# Shaping a nanobody against an MBL fold metallo-hydrolase

The starting design is a nanobody that sits across several strands of its target, an MBL fold metallo-hydrolase from Actinomycetota, and reaches a neighboring helix. Every structure and outcome here is computed, and none has been measured.

Target sequence: MPDPDRRKRFEEMRNNNLFPAPRPTRRVEDAEVVTLARREWVSMHTPGHTADHLCLFDPAEGVLLSGDHVLPTITPHISGIGTAEDPLAEFFASLDRMTELEGVTIVLPAHGHPFTDVAGRAKAIRRHHEERLDKLRDASREIGGFATVGELSKHLFSPRSWGPMADSETYAHLEHLRLLGGAERRSEDGKLLYEVG

Starting nanobody: DVQLVESGGGLVQPGGSLRLSCAASGDISAFNFVGWYRQAPGKQRELVATIPRDGRTNYADSVKGRFTISRDNAKNTVYLQMNSLRPEDTAVYYCNAFRMRGGFKVSNYWGQGTLVTVSS

The predicted pose of the binder on its target:
């Protein structure tokens, strides 16, 4: 658990809108230095949740603004609807790079409480998505043939979560598998079907 | 492995000037930014001035118009020209250099500090 005084100070700064929005209105290049709230922040391009997602790192105090890249208790949504060909692969690469970041003393996420073990959370989030890929393999084996994105989505999410967001994330996972050679795709009657091998 | 050595601190009267130097043992042009921080007794360390690779300087509000950061890449040296010094500028001044390489690998170097005392 981070130092309570330091945690309270940073939560007050976040609550008073002293940090940048999770995504600036203009593109900030990787490793660019941004001055805000009397600190120098180094931008870190971490695509996955969105194609242009950035984290901000203050190396003087070890503060990481992780946005929606690494969250303390939940995993970010990975949409299959966007400009990236394989957003899950980009997300995995971003998570892997995050495990190499040294000098982090506190992480301030867009959602949830501050935390400290960014490498551990990045690994846990990656493992969660790898488990989803395994569930798709199992679901396809149980079906025994090609299935729609919607059918496969129902094996991945509980009935409370069924809908366009669940389908979009399922599609992102299926495309990830297909691009790796682990699934086949067909188009029938305007619907995409997959068989995961 | 880069070492940073500050020099140029000392005792000066209010209204006076000092020039701090930070000599680096390696190529400072490779760093995303180099800069100066200071820590007064009983206070937290604070940013004074930075100069990123692109040359766009940044200053703390308390020193704007009085301090100028510069660098000489050929000599691997960063300078802080401090004019119109005030007693509240009294602190240990630290040189800092930061580099992020691909894969989020970081190098973050600090000097040992040089004391500046502004007193009548």
């Amino acid at each position: 658990m981070p130092d309570p005084d330091r945690r309270k100070r940073f939560e007050e700064m976040r609550n008073n809108n002293l940090f940048p929005a999770p995504r600036p209105t203009r593109r900030v290049e990787d490793a660019e230095v941004v001055t805000l709230a009397r600190r120098e922040w180094v931008s870190m391009h971490t695509p996955g949740h969105t194609a242009d997602h950035l984290c901000l790192f203050d190396p003087a105090e070890g503060v990481l603004l992780s946005g929606d890249h690494v969250l303390p208790t939940i995993t970010p949504h990975i949409s299959g609807i966007g400009t990236a060909e394989d957003p899950l692969a980009e997300f995995f690469a971003s998570l892997d790079r995050m495990t190499e970041l040294e000098g982090v003393t506190i992480v301030l996420p867009a959602h949830g409480h501050p935390f400290t073990d960014v490498a551990g959370r990045a690994k846990a989030i990656r493992r969660h998505h790898e488990e989803r890929l395994d569930k798709l393999r199992d679901a396809s084996r149980e079906i025994g043939g090609f299935a729609t994105v919607g059918e496969l989505s129902k094996h991945l999410f509980s009935p409370r979560s069924w809908g366009p967001m669940a389908d979009s994330e399922t599609y992102a996972h299926l495309e990830h598998l297909r691009l790796l050679g682990g699934a086949e795709r067909r188009s029938e009657d305007g619907k995409l079907l997959y068989e995961v091998g | 492995d880069v070492q940073l050595v500050e020099s140029g601190g000392g005792l000066v009267q209010p209204g006076g000037s000092l020039r701090l130097s930070c000599a680096a043992s390696g190529d400072i042009s490779a760093f995303n930014f180099v800069g100066w921080y200071r820590q007064a007794p009983g206070k937290q360390r604070e940013l004074v001035a930075t100069i990123p690779r692109d040359g766009r300087t940044n200053y703390a509000d308390s020193v704007k118009g009085r301090f100028t950061i510069s660098r000489d890449n050929a000599k691997n040296t960063v300078y802080l020209q401090m004019n119109s010094l005030r007693p509240e500028d009294t602190a240990v001044y630290y040189c800092n250099a930061f580099r992020m390489r691909g894969g989020f690998k970081v190098s973050n170097y600090w000097g040992q500090g040089t004391l500046v005392t502004v007193s009548s």

Numbering is sequential along each chain and follows no antibody scheme.

The binder's CDR3 supplies a hydrophobic cluster: Phe98 rests on target Val42, Phe57 and Pro59, Met100 on target Val42 and Met44, and Phe104 on target Met44, Thr46, Arg97 and Met98. In CDR1, Asn32 hydrogen-bonds to the backbone of target Ala31, and Phe33 covers target Val33, Val42 and Pro59. In CDR2, Thr50 and Asn58 hydrogen-bond to target Glu40.

All mutations are in the binder. Each variant is compared with its parent sequence, the best design up to that point.

## 1. Positions 30 and 106

With alanine 30 to arginine and valine 106 to asparagine, is predicted binding tighter or looser?

Result: Tighter. Val106 in CDR3 only leans on target Glu102, whereas Asn106 keeps that contact and adds a hydrogen bond to its backbone. A polar amide plausibly suits this acidic loop better. Position 30 makes no lasting contact before or after. Both mutations carry forward.

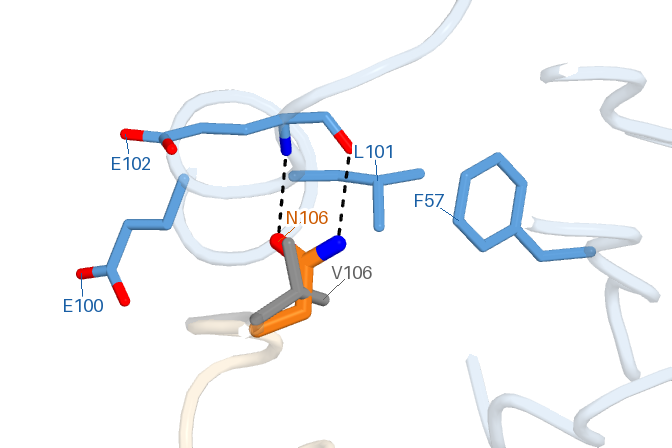
Valine 106 to asparagine beside target Glu102, with the old side chain gray, the new one orange and target residues blue. Each close-up shows one of several predicted models, with close polar atoms joined by dashes; the text goes by what most predictions agree on, which may be fewer bonds.

## 2. Positions 32, 98, 103 and 105

Is combining asparagine 32 to arginine, phenylalanine 98 to leucine, glycine 103 to asparagine and lysine 105 to arginine a predicted upgrade?

Result: No, a large downgrade. The variant cannot be placed reliably, so its contacts are unknown. Removing the ring that covers target Val42, Phe57 and Pro59 may contribute, as may disturbing the bond to target Ala31.

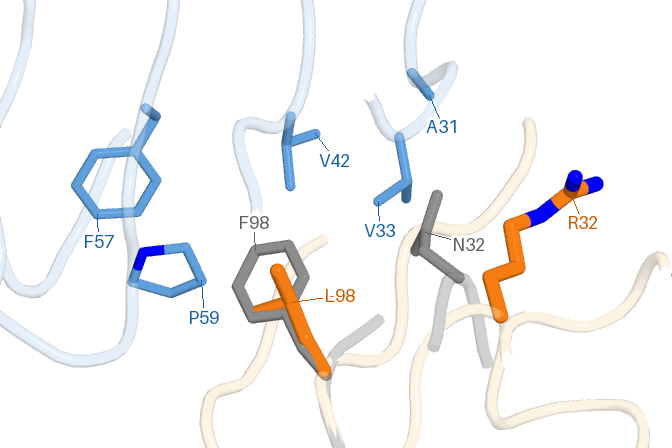
Phenylalanine 98 to leucine and asparagine 32 to arginine, overlaid on the parent pose near target Ala31, Phe57 and Pro59.

## 3. Positions 98, 104, 106 and 108

What word describes the predicted binding effect of phenylalanine 98 to asparagine, phenylalanine 104 to aspartate, asparagine 106 to serine and asparagine 108 to lysine?

Result: Decline, and a steep one. No dependable pose emerges. Two aromatic rings on largely hydrophobic target surface become small polar groups, a likely cost, though the mutations cannot be judged separately.

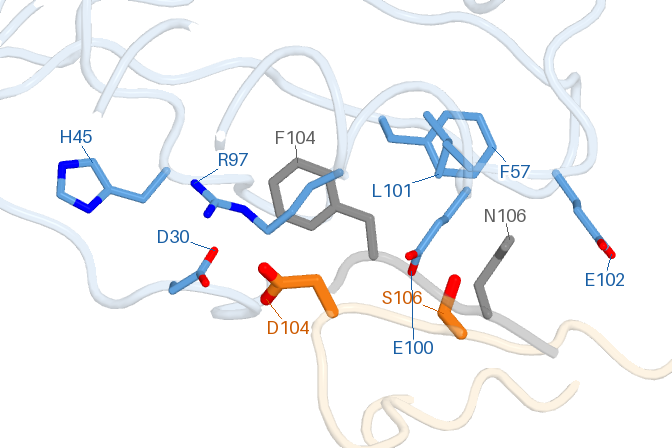
Phenylalanine 104 to aspartate and asparagine 106 to serine, overlaid on the parent pose near target Arg97 and Glu102.

## 4. Positions 50, 58, 103 and 104

After threonine 50 to lysine, asparagine 58 to glutamine, glycine 103 to leucine and phenylalanine 104 to tyrosine, does predicted binding go down?

Result: Yes, sharply. In the parent, binder Thr50 hydrogen-bonds to target Glu40. Lysine would complement that charge, but all four replacements are larger and might crowd the interface. The variant's placement is too uncertain to tell.

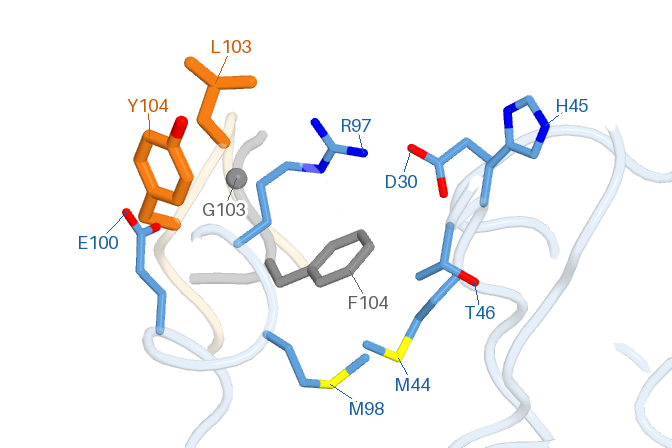
Phenylalanine 104 to tyrosine and glycine 103 to leucine, overlaid on the parent pose near target Met44, Arg97 and Glu100.

## 5. Positions 33, 102, 104 and 108

Do phenylalanine 33 to tyrosine, glycine 102 to alanine, phenylalanine 104 to isoleucine and asparagine 108 to aspartate make modelled binding tighter or looser?

Result: Far looser, with no trustworthy pose. Isoleucine may not cover the patch around target Met44 as a flat ring does. Aspartate also lacks the amide that likely bonds binder Asn108 to the backbone of target Pro59.

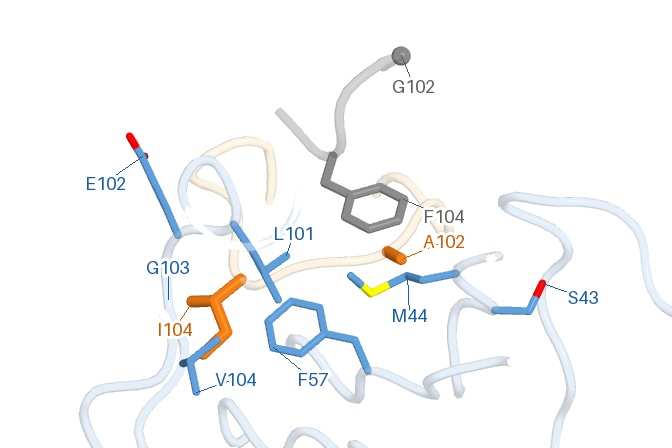
Phenylalanine 104 to isoleucine and glycine 102 to alanine, overlaid on the parent pose near target Met44, Phe57 and Leu101.

## 6. Positions 103 and 108

Is glycine 103 to proline with asparagine 108 to aspartate an expected upgrade?

Result: No, a severe downgrade, and the new contacts are unresolved. Binder Gly103 only grazes target Arg97 and Glu100, but proline could restrict the shape of CDR3. Aspartate again threatens the bond to target Pro59.

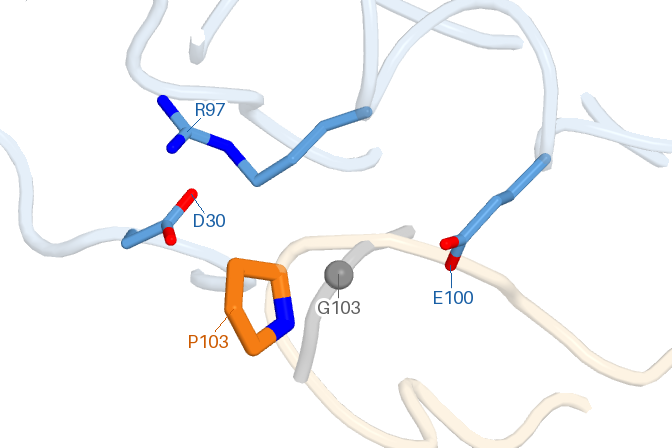
Glycine 103 to proline, overlaid on the parent pose near target Arg97 and Glu100.

## 7. Positions 32, 100, 104 and 106

What is predicted for binding after asparagine 32 to tryptophan, methionine 100 to phenylalanine, phenylalanine 104 to aspartate and asparagine 106 to histidine?

Result: Decline. The binder shifts: its Trp32 spreads over a patch including target Asp30, Met44 and Arg97, its Phe100 reaches the helix, and its His106 bonds to target Glu102. However, binder Asp104 holds no steady contact, and binder Phe33, Thr50 and Phe98 each lose some packing. The new contacts apparently do not repay those losses.

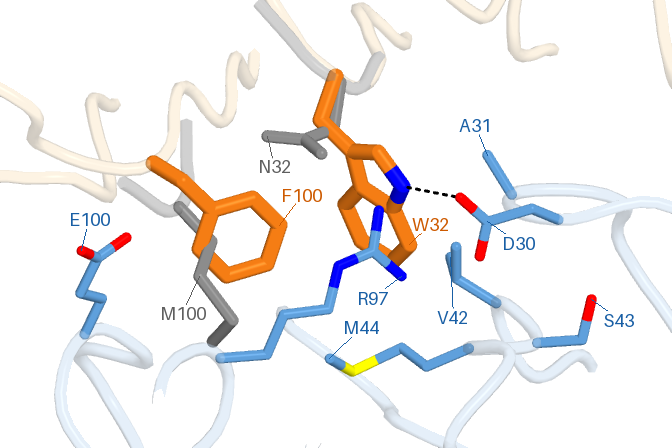
Asparagine 32 to tryptophan and methionine 100 to phenylalanine near target Asp30, Met44 and Arg97, with the parent overlaid on the new pose.

## 8. Position 106

Does predicted binding drop after asparagine 106 to aspartate?

Result: Yes, greatly, and the pose becomes unreliable. Aspartate is about the same size, but its side chain cannot donate a hydrogen bond to the backbone of target Glu102. Its charge is probably also repelled by target Glu100 and Glu102.

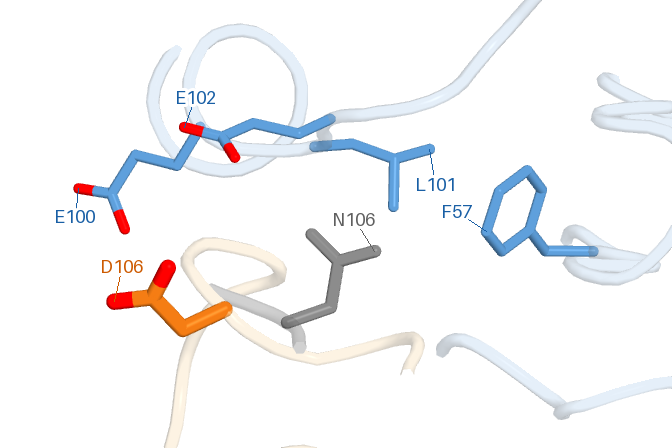
Asparagine 106 to aspartate, overlaid on the parent pose near target Glu100 and Glu102.

## 9. Positions 32, 33, 50 and 98

With asparagine 32 to arginine, phenylalanine 33 to glutamate, threonine 50 to aspartate and phenylalanine 98 to asparagine, is computed binding tighter or looser?

Result: Much looser, without a credible pose. Binder positions 33 and 50 both touch target Glu40 in the parent, so acids there would likely be repelled. Losing the binder's Phe98 ring may compound the damage.

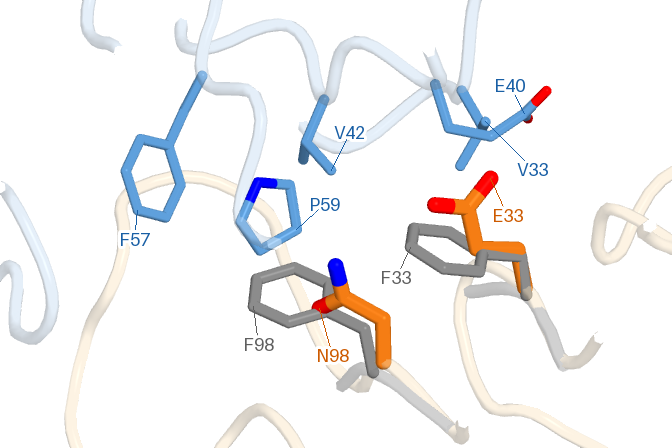
Phenylalanine 33 to glutamate and phenylalanine 98 to asparagine, overlaid on the parent pose near target Glu40 and Phe57.

## 10. Positions 58 and 98

Is asparagine 58 to lysine with phenylalanine 98 to methionine a predicted upgrade?

Result: No, a large downgrade. Binder Met98 keeps target Phe57 and Pro59 but loses Val42, while position 58 trades faint contact with target Thr35 and Glu40 for a brush with Val33. The binder shifts, gaining some contacts but losing others, including its bond to target Ala31. A rigid ring at 98 may help fix the pose.

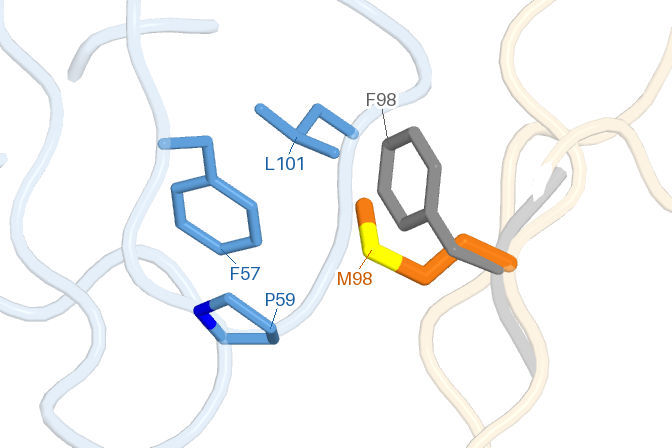
Phenylalanine 98 to methionine near target Phe57 and Pro59, with the parent overlaid on the new pose.

## 11. Position 106

Which word sums up the modelled binding effect of asparagine 106 to valine?

Result: Decline, by a wide margin. Valine still touches target Glu102 but loses the backbone hydrogen bond, and a new salt bridge from binder Lys105 to target Glu100 does not compensate. Since binder Arg30 remains, this reversal points to Asn106 as the source of the first variant's gain.

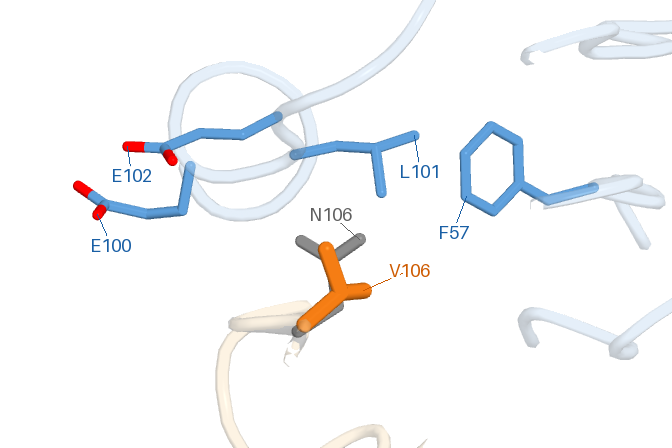
Asparagine 106 to valine beside target Glu100 and Glu102.

## 12. Position 106

After asparagine 106 to glutamine, is binding expected to fall?

Result: Yes, steeply. Glutamine keeps the hydrogen bond to the backbone of target Glu102 but no longer packs against that residue. The bond alone seems insufficient, and the longer side chain probably fits less well.

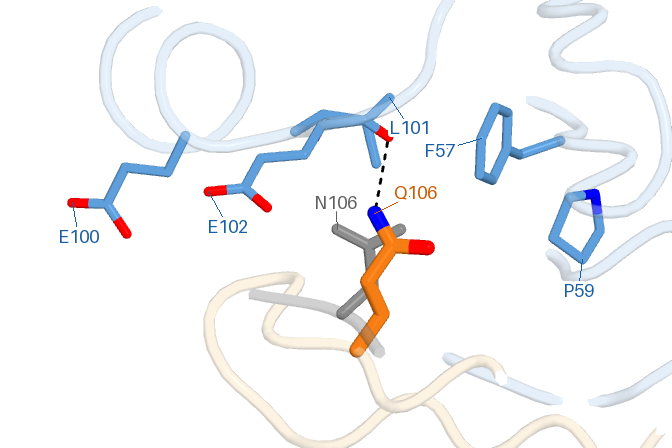
Asparagine 106 to glutamine beside target Leu101 and Glu102.

## 13. Positions 33 and 106

Does phenylalanine 33 to tyrosine with asparagine 106 to valine give tighter or looser predicted binding?

Result: Far looser. Binder Tyr33 retains target Val33 and Pro59 but loses Glu40, and binder Val106 again lacks the backbone bond. Valine alone already causes a large drop, so the tyrosine's effect is unclear.

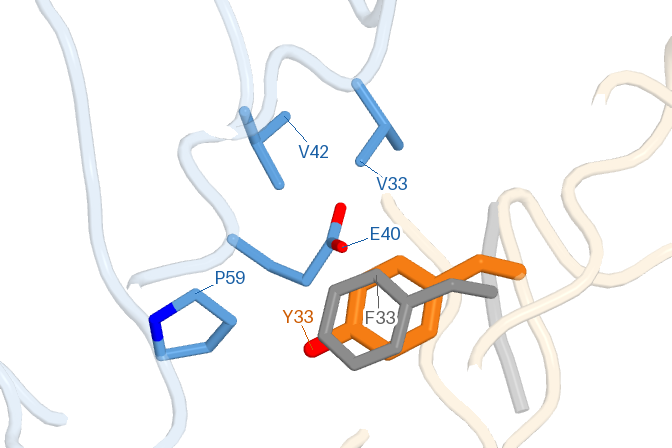
Phenylalanine 33 to tyrosine near target Val33, Glu40 and Pro59.

## 14. Position 52

Is proline 52 to lysine a predicted upgrade?

Result: Yes, an upgrade. Pro52 in CDR2 has no stable contact. Lysine lies along target Val33, hydrogen-bonds to target Thr35 and forms a salt bridge with target Glu40. Its hydrocarbon stem and positive tip appear well matched to this mixed surface, and it carries forward.

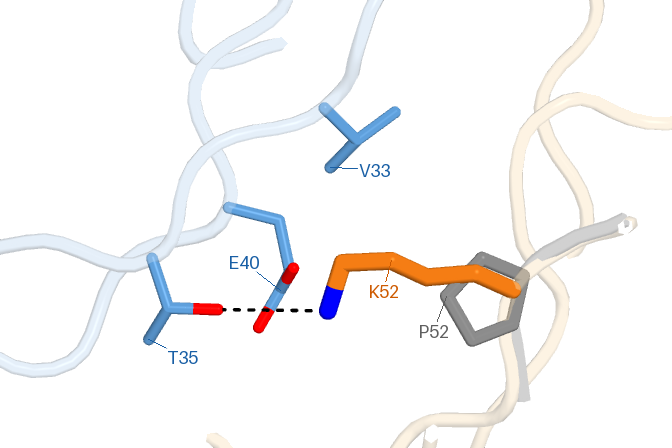
Proline 52 to lysine beside target Val33, Thr35 and Glu40.

## 15. Positions 50, 98, 103 and 104

What word captures the computed binding effect of threonine 50 to isoleucine, phenylalanine 98 to methionine, glycine 103 to threonine and phenylalanine 104 to tryptophan?

Result: Decline, a large one, with the pose left in doubt. Isoleucine lacks threonine's hydroxyl for bonding to target Glu40, and both CDR3 phenylalanines are replaced by different shapes. No single cause can be assigned.

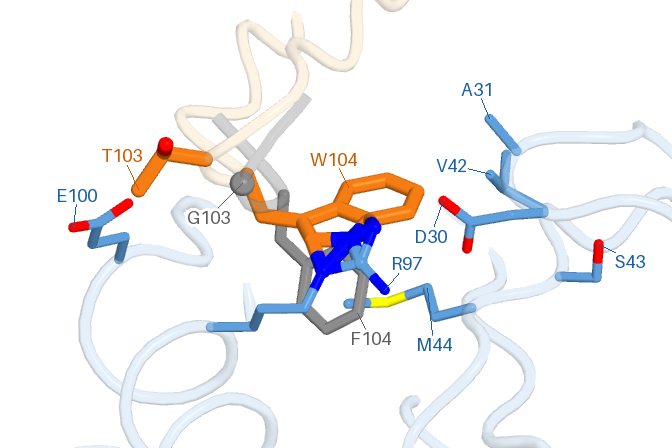
Phenylalanine 104 to tryptophan and glycine 103 to threonine, with target Met44, Arg97 and Glu100.

## 16. Positions 30 and 34

Does predicted binding go down after arginine 30 to lysine and valine 34 to methionine?

Result: No, it stays about level. Neither CDR1 position engages the target steadily, before or after. Elsewhere, the backbone of binder Phe104 gains a hydrogen bond to target Glu100, while binder Met100 leaves target Val42. The parent sequence is kept.

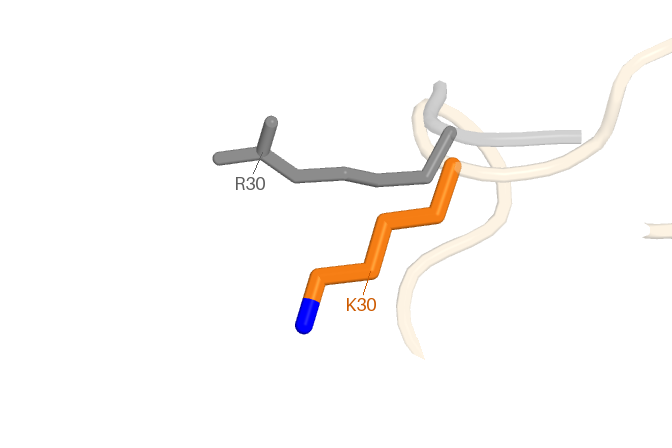
Arginine 30 to lysine, with no target residue near enough to draw.

## 17. Position 104

Is the phenylalanine 104 to tyrosine variant predicted to be a tighter or a looser binder?

Result: Looser. Tyrosine adds hydrogen bonds to target Asp30 and the backbone of target His45. It keeps target Met44 and Arg97 but gives up Thr46 and Met98. The lost packing and the cost of stripping water from a hydroxyl may outweigh the new bonds.

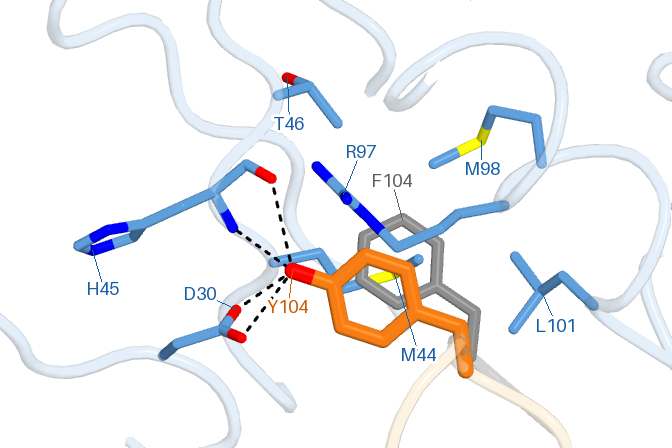
Phenylalanine 104 to tyrosine among target Asp30, His45, Thr46 and Met98.

## 18. Positions 30, 33, 34 and 57

Is combining arginine 30 to lysine, phenylalanine 33 to leucine, valine 34 to methionine and threonine 57 to leucine an expected upgrade?

Result: Yes, an upgrade. Binder Leu33 keeps target Val33 and Glu40 while releasing Pro59, and binder Arg56 regains a hydrogen bond to the backbone of target Val33. The other three positions make no lasting contact. Because the mutations at 30 and 34 are about neutral as a pair, Leu33 or Leu57 probably matters, but the contacts do not settle which. All four carry forward.

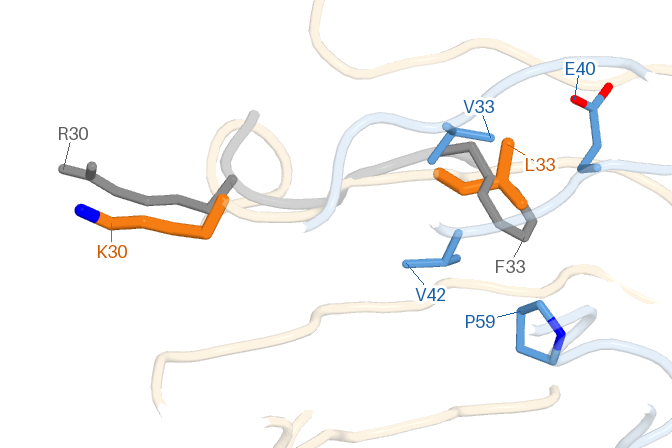
Phenylalanine 33 to leucine and arginine 30 to lysine, with target Val33, Glu40 and Pro59.

## What this target wants from a binder

Variant 18 is the best design overall and is predicted to be far better than the start. It carries Lys30, Leu33, Met34, Lys52, Leu57 and Asn106.

Final nanobody: DVQLVESGGGLVQPGGSLRLSCAASGDISKFNLMGWYRQAPGKQRELVATIKRDGRLNYADSVKGRFTISRDNAKNTVYLQMNSLRPEDTAVYYCNAFRMRGGFKNSNYWGQGTLVTVSS

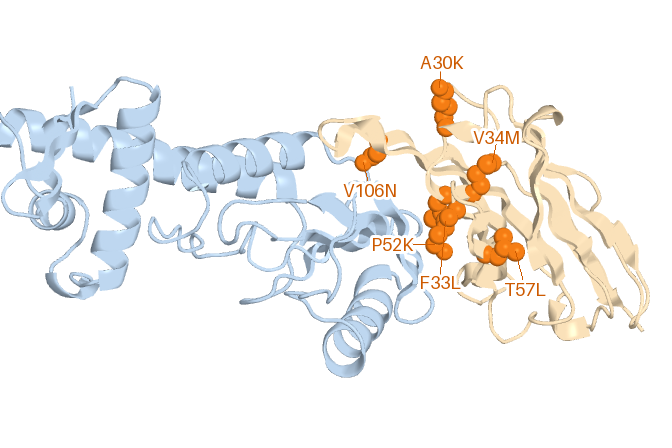
The final complex, with the target pale blue, the binder pale orange and side chains that differ from the start as orange spheres.

The predictions favor a hydrophobic CDR3 cluster of Phe98, Met100 and Phe104 over target Val42, Met44, Phe57, Pro59 and Met98. Every variant replacing either phenylalanine fares worse, although only tyrosine at 104 is tested alone. At binder position 33, leucine is enough to cover target Val33.

Around that cluster, they favor well-fitted polar groups. The clearest cases are binder Asn106 against the backbone of target Glu102 and binder Lys52 reaching target Thr35 and Glu40. The best design also keeps hydrogen bonds from its Asn32, Thr50 and Asn108 to target Ala31, Glu40 and Pro59, respectively.

The predictions argue against aspartate, valine or glutamine at binder position 106. With less certainty, since the mutations come in groups, they also argue against acids facing target Glu40 and against replacing binder Gly103 or Asn108. Extra hydrogen bonds appear to be a poor trade when they cost the cluster its packing.